# Walking a nanobody across the surface of YmgB/AriR

The target is the biofilm development protein YmgB/AriR from an unclassified Enterobacter.

Target sequence: MENNAALPSHSYQNHLYALEAEKQIISDITRELRKIKSFVTNKDIILALIHCIEQEKDALRNDIYRRALEQVVQRTPDDI

Starting nanobody, numbered sequentially along the chain shown: QVQLQESGGGLVQAGGSLRLSCAGSGRTFSVDFRAWFRQAPGKEREFVSSIVLDDGSTVYRDSVKGRFTIARDNAANAVYLQMNSLKPEDTAVYYCAAMDFDLDRLYWGQGTQVTVSS

Computed backbone of the complex, before any changes:
Amino acid sequence: MENNAALPSHSYQNHLYALEAEKQIISDITRELRKIKSFVTNKDIILALIHCIEQEKDALRNDIYRRALEQVVQRTPDDI
Amino acid sequence: QVQLQESGGGLVQAGGSLRLSCAGSGRTFSVDFRAWFRQAPGKEREFVSSIVLDDGSTVYRDSVKGRFTIARDNAANAVYLQMNSLKPEDTAVYYCAAMDFDLDRLYWGQGTQVTVSS
């Protein structure tokens, strides 16, 4: 049982939803790109996310796209 | 091999402005992605802004929209971050990042300190 005093139930569920939404968006974009490409790169995903961010008018969904973009950038391996 | 060098940081009063520069060397950046991140003491590094060098498409963190502007100079292999209406909460080390699309690798600069006093 979660500790409601430490993490309000509603806030905790919104956080979990946001994390799943970011992963789902990246997965959906990758799937769509694989329909026309045999190999999908981080460049492809980044460019697609930027287009989504430019088009999305809903503030909540726009924030999820921005967070997905951050995840793709940060998961790219550092040089050294 | 990509090398990034930030400059332009410093101490500024709230409401003031600074312009950060990030000069790159090494591989061609004609289709690369450039970004600014920042890290305040005791916090995780957070995204600030990005630009695609090919078409100039930009993204901003919500809290800096309207105050910060990212710009590119492809001939100079550089990007800039114009920071206006600075607030104490903008105090952080600012890092330039670039993605090398040929190697699928992310490169970081050394960082430049921005301090905004009230």
């Amino acid at each position: 049982m979660e500790n409601n005093a430490a993490l309000p139930s509603h806030s905790y569920q919104n956080h979990l939803y946001a994390l799943e939404a970011e992963k789902q968006i990246i997965s959906d974009i990758t799937r769509e790109l694989r329909k026309i490409k045999s190999f999908v790169t981080n460049k492809d995903i980044i460019l697609a996310l930027i287009h989504c961010i430019e088009q999305e008018k809903d503030a909540l969904r726009n924030d999820i796209y921005r967070r997905a973009l951050e995840q793709v950038v940060q998961r790219t391996p550092d040089d050294i | 091999q990509v090398q990034l060098q930030e400059s332009g940081g410093g101490l500024v009063q709230a409401g003031g402005s600074l312009r950060l520069s990030c000069a790159g060397s090494g591989r061609t950046f004609s289709v690369d992605f450039r970004a600014w991140f920042r890290q305040a003491p005791g916090k995780e590094r957070e995204f600030v802004s990005s630009i695609v060098l090919d078409d100039g498409s930009t993204v901003y963190r919500d809290s800096v929209k309207g105050r910060f502007t990212i710009a590119r100079d492809n001939a100079a292999n550089a990007v800039y971050l114009q920071m206006n209406s600075l607030k104490p909460e903008d105090t952080a080390v600012y890092y330039c990042a670039a993605m090398d699309f040929d190697l699928d690798r992310l490169y970081w600069g050394q960082g430049t300190q921005v301090t905004v006093s009230s």

Every structure and every outcome below was computed with a structure prediction model, and none has been checked by experiment.

## 1. F33M in CDR1

The first mutant carried a single substitution, F33M. The grip of the F33M variant on the target was predicted to loosen severely. In the starting design, which was the current lead at this point, the binder's Phe33 packed against Ile46, Ile50 and Val73 of the target, a greasy patch formed by its helices. With Met33 in place, the model could no longer settle on a reliable arrangement at this position. Methionine is also hydrophobic, so greasiness alone was apparently not enough; the missing aromatic ring is the likelier reason. The starting design remained the current lead.

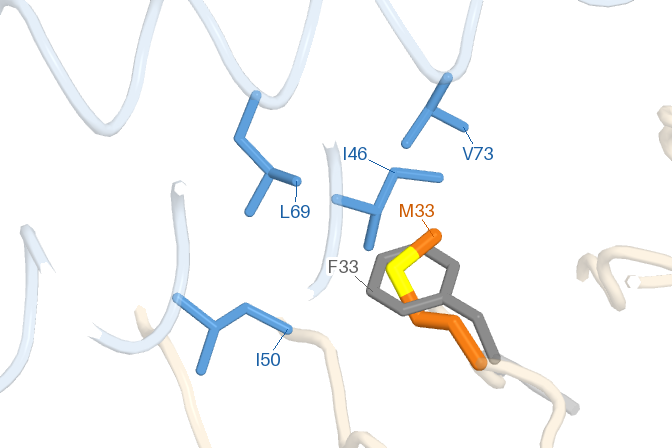
F33M, with the old side chain in gray, the new one in orange and the target's Ile46, Ile50, Leu69 and Val73 in blue, the variant being laid onto the earlier design's pose. The close-ups each come from a single predicted structure, whose polar contacts are dashed; the text follows the consensus of the predictions, so the two can differ.

## 2. S50P/F101Y/Y107F in CDR2 and CDR3

This mutant combined S50P in CDR2 with F101Y and Y107F in CDR3. Engagement of the target by the S50P/F101Y/Y107F variant was predicted to persist, essentially unchanged. The binder's Ser50 had only grazed the target's Leu69, whereas Pro50 packed against the target's Ile50. Phe101 had packed on Lys43; Tyr101 instead reached Lys43 through a hydrogen bond from its own backbone. Phe107 kept the packing on Asp79 that Tyr107 had made.

Elsewhere, the binder's Asp32 gained a salt bridge with Lys43 and packing on Leu47, and its Phe47 gained packing on Arg66. Against that, Phe33 lost Val73, Phe37 lost Gln74 and Val59 lost Arg66. These gains and losses may simply have offset one another. The current lead stayed as it was.

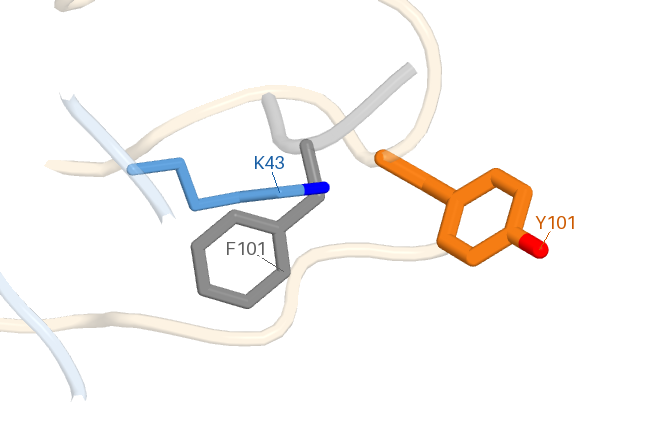
F101Y beside the target's Lys43, with the old binder laid onto the new pose.

## 3. S57N/R105S/L106E in CDR2 and CDR3

Here S57N in CDR2 was joined by R105S and L106E in CDR3. The likely effect of S57N/R105S/L106E was that binding got much weaker, according to the model. In the current lead, Ser57 hydrogen-bonded to the target's Glu54, and Arg105 packed on Asp79. Leu106 packed on Val73 and Thr76, while its backbone paired with the backbones of Pro77 and Asp79. None of the three replacements was placed with any confidence.

One plausible contributor is charge, since Glu106 brought a negative side chain close to the target's Asp78 and Asp79. The three substitutions came together, however, so the blame cannot be divided among them. The current lead was kept.

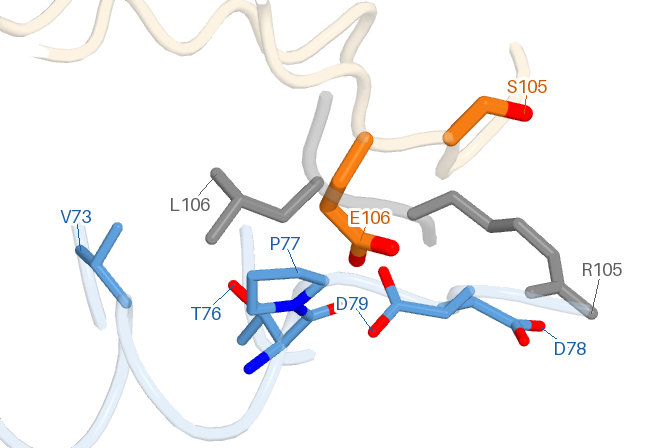
L106E and R105S beside the target's Val73, Thr76, Pro77, Asp78 and Asp79.

## 4. Y107N in CDR3

This mutant had one substitution, Y107N. Introducing Y107N was predicted to lower binding to the target, by a clear margin. Tyr107 of the current lead packed on the target's Asp79, in the loop that follows the last contacting helix. Asn107 was given no dependable position there. Asparagine is smaller and has no ring, which probably cost the contact. The earlier Y107F substitution fits this reading: Phe107 kept its packing on Asp79 in a mutant that held its ground, although two other changes accompanied it. The current lead was unchanged.

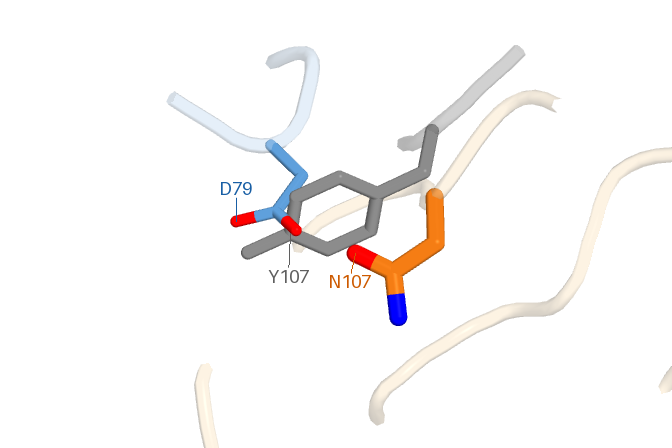
Y107N beside the target's Asp79.

## 5. L106K in CDR3

The binder was changed by L106K alone. What followed for binding, in the model's estimate, was a clear enhancement. Leu106 had packed on Val73 and Thr76 and paired through its backbone with Pro77 and Asp79. Lys106 kept the backbone pairing with Pro77 and the packing on Thr76, and added packing on Asp78. Its side chain also hydrogen-bonded to the backbones of Val73, Gln74 and Thr76 and formed a salt bridge with Asp78.

The likely reason is charge: a positive side chain suits this acidic loop of the target better than a neutral one. L106K was carried forward, and the mutant bearing it became the current lead.

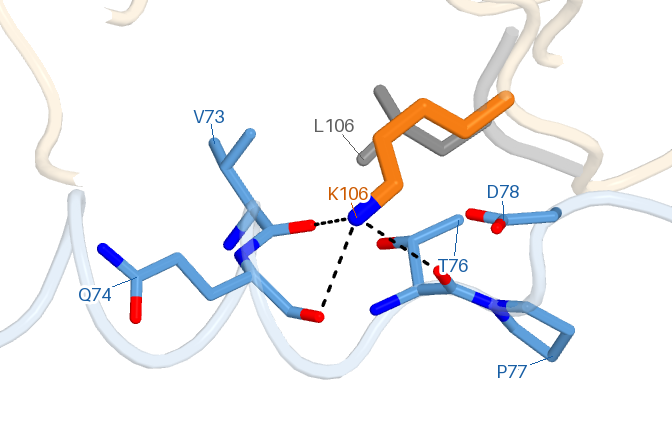
L106K beside the target's Val73, Gln74, Thr76, Pro77 and Asp78.

## 6. L103E/D104Y/K106Y in CDR3

Three neighbouring CDR3 positions changed at once: L103E, D104Y and K106Y. Think of L103E/D104Y/K106Y as a severe downgrade to predicted binding. Leu103 had no steady contact with the target, while Asp104 hydrogen-bonded to Asn42. Lys106 held the network of hydrogen bonds, packing and salt bridge just described. After the changes, the model was unsure where any of the three new side chains belonged.

Tyrosine carries no positive charge, so Tyr106 could not have replaced the salt bridge to Asp78, and that may be part of the loss. How much Glu103 and Tyr104 contributed cannot be told. The current lead, with Lys106, stood.

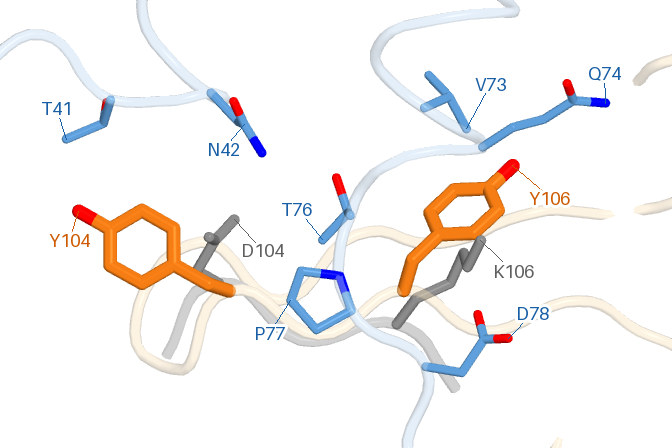
K106Y and D104Y beside the target's Thr41, Asn42, Val73, Gln74, Thr76, Pro77 and Asp78.

## 7. F33H/V59S/M99F across the three CDRs

This mutant spread its substitutions over all three loops: F33H in CDR1, V59S in CDR2 and M99F in CDR3. The grip of the F33H/V59S/M99F variant on the target was predicted to loosen drastically. In the current lead, Phe33 packed on Ile46, Ile50 and Val73; Val59 packed on Ile53, Arg66 and Leu69; and Met99 packed on Ile46, Val73 and Thr76. No trustworthy placement emerged for His33, Ser59 or Phe99.

Histidine and serine are more polar than the residues they replaced, which probably suits this largely greasy surface poorly. Which of the three changes did most harm remains open. The current lead did not change.

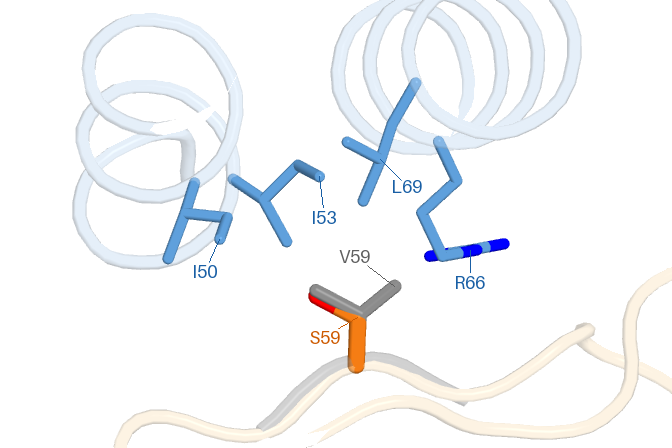
V59S beside the target's Ile50, Ile53, Arg66 and Leu69, with the variant laid onto the earlier design's pose.

## 8. F33I in CDR1

Position 33 changed again, this time by F33I alone. Engagement of the target by the F33I variant was predicted to wane sharply. Phe33 still packed on Ile46, Ile50 and Val73 in the current lead, and Ile33 could not be positioned reliably against them. Isoleucine is hydrophobic, as methionine is, but neither has an aromatic ring. Both single substitutions therefore point the same way: the ring of Phe33 appears to matter to the model. The current lead was retained.

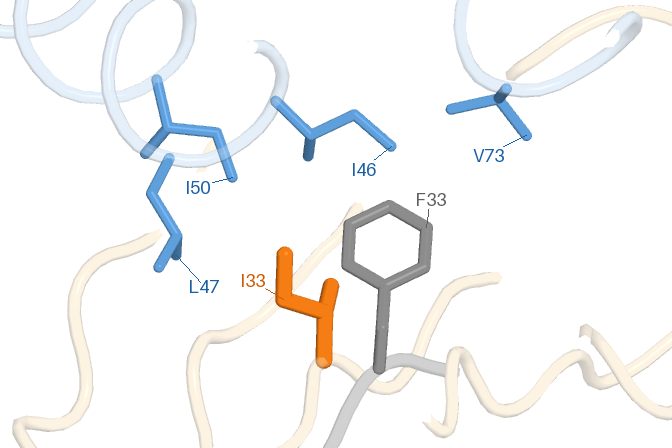
F33I beside the target's Ile46, Leu47, Ile50 and Val73.

## 9. M99I in CDR3

This mutant carried only M99I. The likely effect of M99I was that binding got stronger, a clear gain by the model's reckoning. Met99 had packed on Ile46, Val73 and Thr76; Ile99 kept Val73 and Thr76 but no longer touched Ile46. Farther away, the backbone of the binder's Tyr60 lost a hydrogen bond to Arg66.

On paper, then, the interface had fewer contacts than before, and the contact list does not explain the improvement. What can be said is that a hydrophobic side chain was preserved here. M99I was carried forward alongside L106K, giving a new current lead.

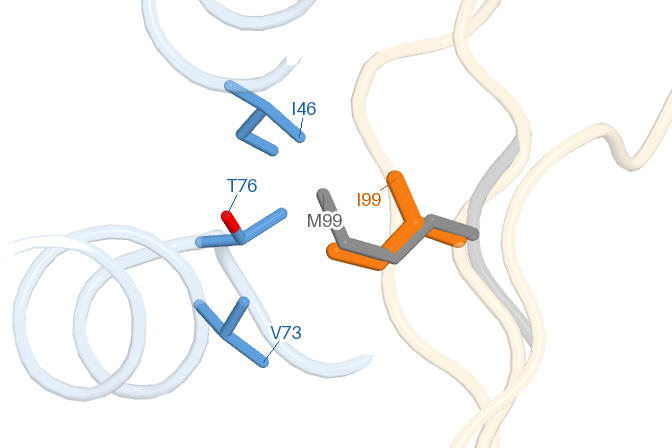
M99I beside the target's Ile46, Val73 and Thr76.

## 10. S57R in CDR2

The single substitution was S57R. Introducing S57R was predicted to leave binding to the target about where it had been. Ser57 hydrogen-bonded to Glu54 on the target. Arg57 replaced that bond with a salt bridge to the same glutamate and also packed on the target's Ile50. The positive charge suits Glu54, but the serine was already satisfying that partner, which may be why the exchange brought no visible net gain. The current lead kept Ser57.

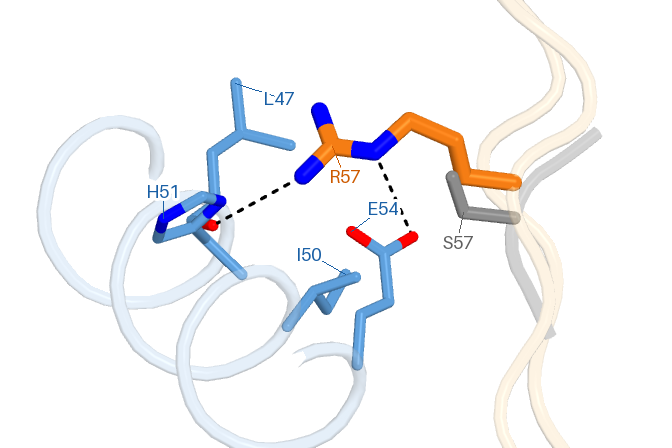
S57R beside the target's Leu47, Ile50, His51 and Glu54.

## 11. F101D in CDR3

The binder was changed by F101D. What followed for binding was a predicted impairment, plain in size. In the current lead, Phe101 packed on the target's Lys43 and Ile46. Asp101 still packed on Lys43 but lost Ile46. The neighbouring Asp104 of the binder gained packing on Thr41 and a side-chain hydrogen bond to the backbone of Asn42, yet these additions did not make up the difference. A charged side chain is a poor match for isoleucine, which probably explains at least part of the loss. The current lead stayed in place.

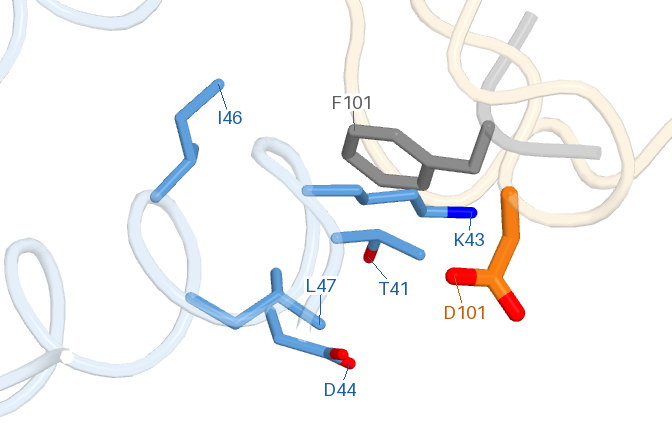
F101D beside the target's Thr41, Lys43, Asp44, Ile46 and Leu47.

## 12. V59F in CDR2

Only V59F was introduced. Think of V59F as a major downgrade to binding, as modelled. Val59 packed on Ile53, Arg66 and Leu69 of the target. Phe59 is hydrophobic too, but the model found no convincing place for it. Size is the natural suspect: phenylalanine is much bulkier than valine and may not have fitted the space available. The current lead kept Val59.

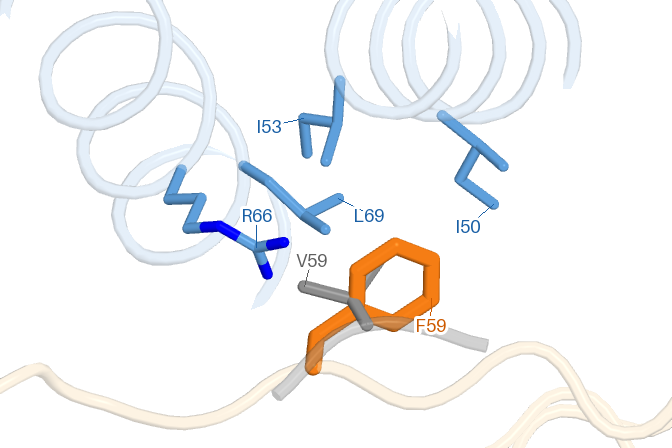
V59F beside the target's Ile50, Ile53, Arg66 and Leu69.

## 13. F101P in CDR3

Position 101 changed once more, by F101P. The grip of the F101P variant on the target was predicted to loosen greatly. Like Asp101 before it, Pro101 kept packing on Lys43 but lost Ile46. Asp104 again gained a side-chain hydrogen bond to the backbone of Asn42, while the binder's Ile99 lost its packing on Thr76. Proline restricts the backbone, so it may have disturbed the CDR3 loop beyond its own position; the change at Ile99 would fit that. The current lead was unaltered.

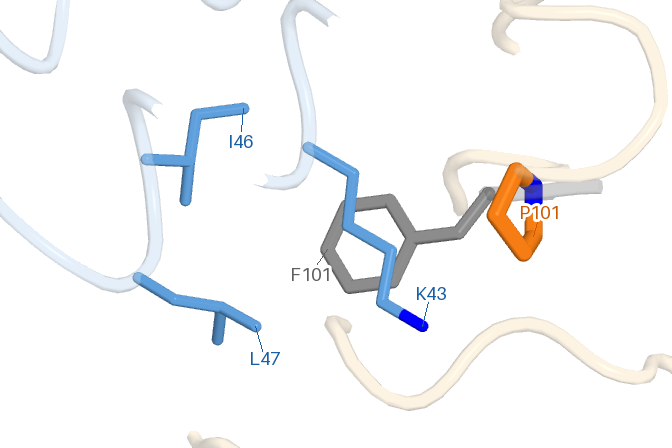
F101P beside the target's Lys43, Ile46 and Leu47.

## 14. S50R/S57N/R105N in CDR2 and CDR3

This mutant combined S50R and S57N in CDR2 with R105N in CDR3. Engagement of the target by the S50R/S57N/R105N variant was predicted to wane severely. Beforehand, Ser50 lay only at the fringe of Leu69, Ser57 hydrogen-bonded to Glu54, and Arg105 lightly touched Thr76, Pro77, Asp78 and Asp79. Afterwards, none of the three positions was modelled with confidence.

Losing the positive charge of Arg105 near two aspartates may have hurt, but the combination does not isolate that effect. The current lead carried on.

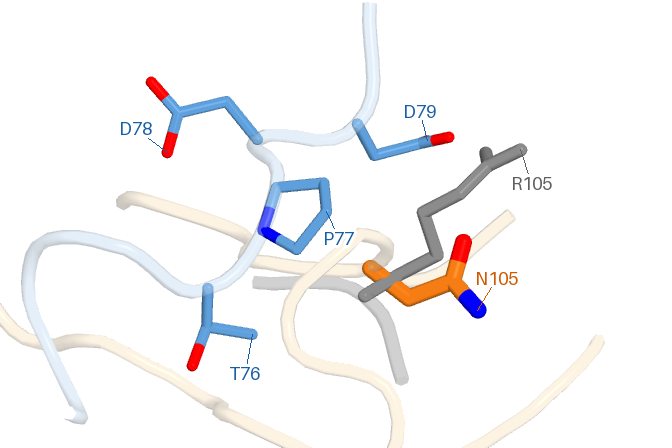
R105N beside the target's Thr76, Pro77, Asp78 and Asp79, with the variant laid onto the earlier design's pose.

## 15. V31L/L103R/D104N in CDR1 and CDR3

V31L in CDR1 was paired with L103R and D104N in CDR3. The likely effect of V31L/L103R/D104N was that binding got stronger, a clear improvement in the prediction. The contacts scarcely moved. Neither Leu31 nor Arg103 made a steady contact with the target, just as Val31 and Leu103 had not. Asn104 kept both the hydrogen bond to Asn42 and the packing on it, and Lys106 lost its packing on Asp78.

Nothing in that list accounts for the gain, and no single substitution can be credited with it. All three were carried forward, joining L106K and M99I in a new current lead.

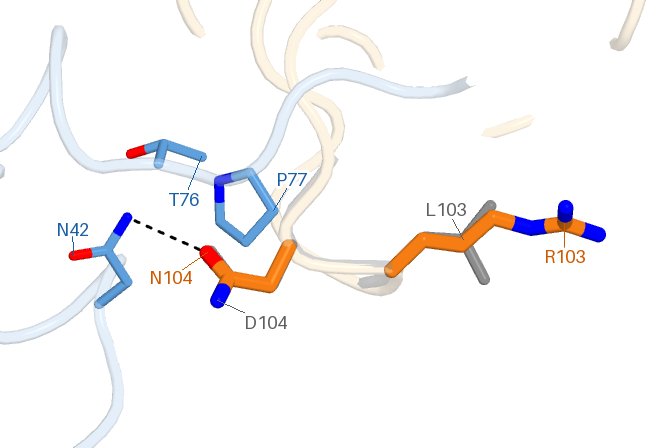
D104N and L103R beside the target's Asn42, Thr76 and Pro77.

## 16. S57R in CDR2, on the new background

S57R was introduced again, now into the updated lead. Introducing S57R was predicted to leave binding to the target roughly intact. The exchange was the familiar one: Ser57's hydrogen bond to Glu54 gave way to a salt bridge from Arg57, with added packing on the target's Ile50. This time the binder's Phe33 lost its own packing on Ile50, so the new contact there may merely have replaced an old one. The current lead retained Ser57.

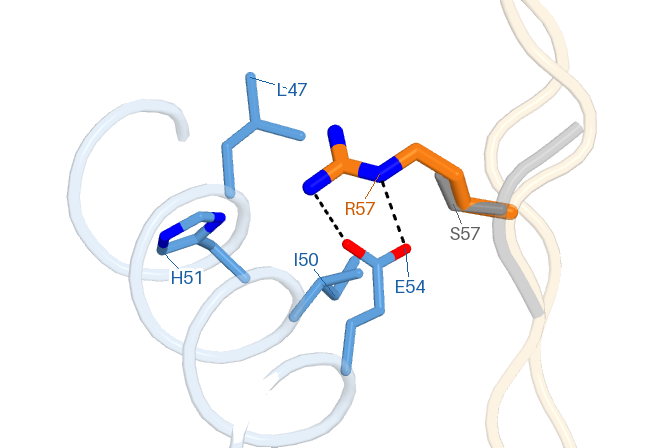
S57R in the updated lead, beside the target's Leu47, Ile50, His51 and Glu54.

## 17. F29A in CDR1

The binder was changed by F29A. What followed for binding was no net effect that the model could distinguish. Phe29 had no steady contact with the target, and neither did Ala29. Trimming a large aromatic side chain to a small one therefore removed nothing from the modelled interface, which is consistent with the flat result. The current lead kept Phe29.

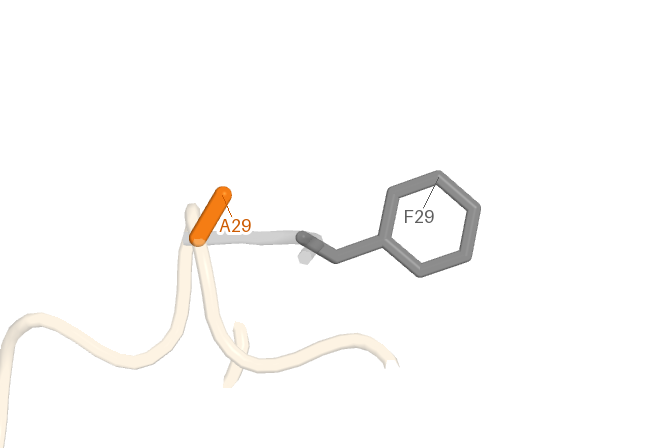
F29A, where no target residue lies close enough to be drawn.

## 18. F29A/R34M/S57R in CDR1 and CDR2

This mutant joined F29A and R34M in CDR1 with S57R in CDR2. Think of F29A/R34M/S57R as a neutral edit for predicted binding. Positions 29 and 34 had no steady contact with the target before or after the change. Arg57 again formed a salt bridge with Glu54 and packed on the target's Ile50, while Phe33 again lost Ile50. With two positions away from the interface and one exchanging similar contacts, an even outcome is unsurprising. The current lead did not change.

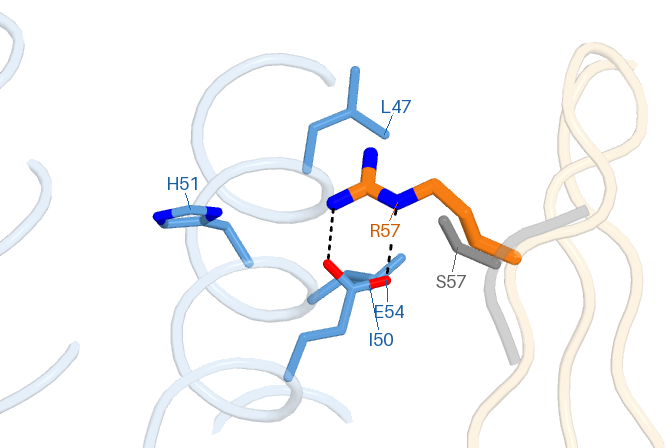
S57R from the triple mutant, beside the target's Leu47, Ile50, His51 and Glu54.

## 19. R34M in CDR1

R34M was introduced alone. The grip of the R34M variant on the target was predicted neither to tighten nor to loosen appreciably. Arg34 made no steady contact with the target, and Met34 made none either. Giving up a positive charge here apparently cost nothing, probably because no target residue depended on it. The current lead kept Arg34.

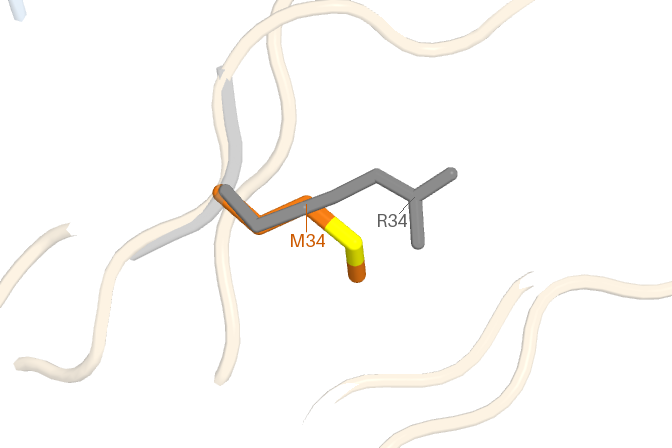
R34M, where no target residue lies close enough to be drawn.

## The best design and what this target wants

The overall best was the mutant from section 15, which carries V31L, M99I, L103R, D104N and L106K. It was predicted to bind far better than the starting design, though the model was only moderately confident in its interface.

Final sequence: QVQLQESGGGLVQAGGSLRLSCAGSGRTFSLDFRAWFRQAPGKEREFVSSIVLDDGSTVYRDSVKGRFTIARDNAANAVYLQMNSLKPEDTAVYYCAAIDFDRNRKYWGQGTQVTVSS

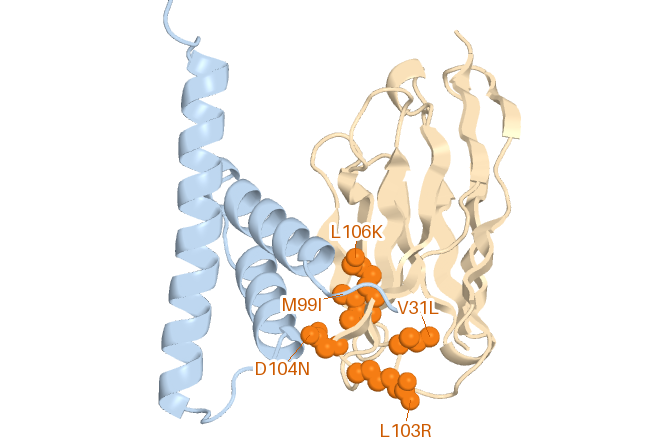
The whole final complex, with the target in pale blue, the binder in pale orange and the side chains that differ from the start as orange spheres.

The predictions favor a binder that lays a hydrophobic surface on the target's helices and offers positive charge to the acidic loop beside them. At position 33, phenylalanine is the side chain to keep, against Ile46, Ile50 and Val73: methionine and isoleucine each failed badly alone, and histidine failed in a combination. Position 59 favors valine, against Ile53, Arg66 and Leu69. Phenylalanine was much worse there, and serine appeared only in a failed triple mutant. Position 99 favors isoleucine over methionine, for reasons the contacts leave unclear.

Position 101 is best kept aromatic, near Lys43 and Ile46. Aspartate and proline both lost ground, while tyrosine was tolerated alongside other changes. Position 107 also seems to need a ring against Asp79, as asparagine was worse.

Lysine at position 106 has the clearest support, bridging to Asp78. Glutamate and tyrosine there belonged to mutants that failed badly, though never alone. Arg105 is probably worth keeping near the same acidic loop, with similar doubt. At position 57, serine and arginine both satisfied Glu54 about equally well; asparagine appeared only in failed combinations. Asn104 holds the target's Asn42, but its benefit cannot be separated from those of Leu31 and Arg103.

What to avoid, then, is losing the ring at 33 or 107, adding bulk at 59, placing aspartate or proline at 101, and, more tentatively, bringing negative charge to the loop at Asp78 and Asp79. Positions 29 and 34 lie outside the contacts, and changing them offered no predicted gain.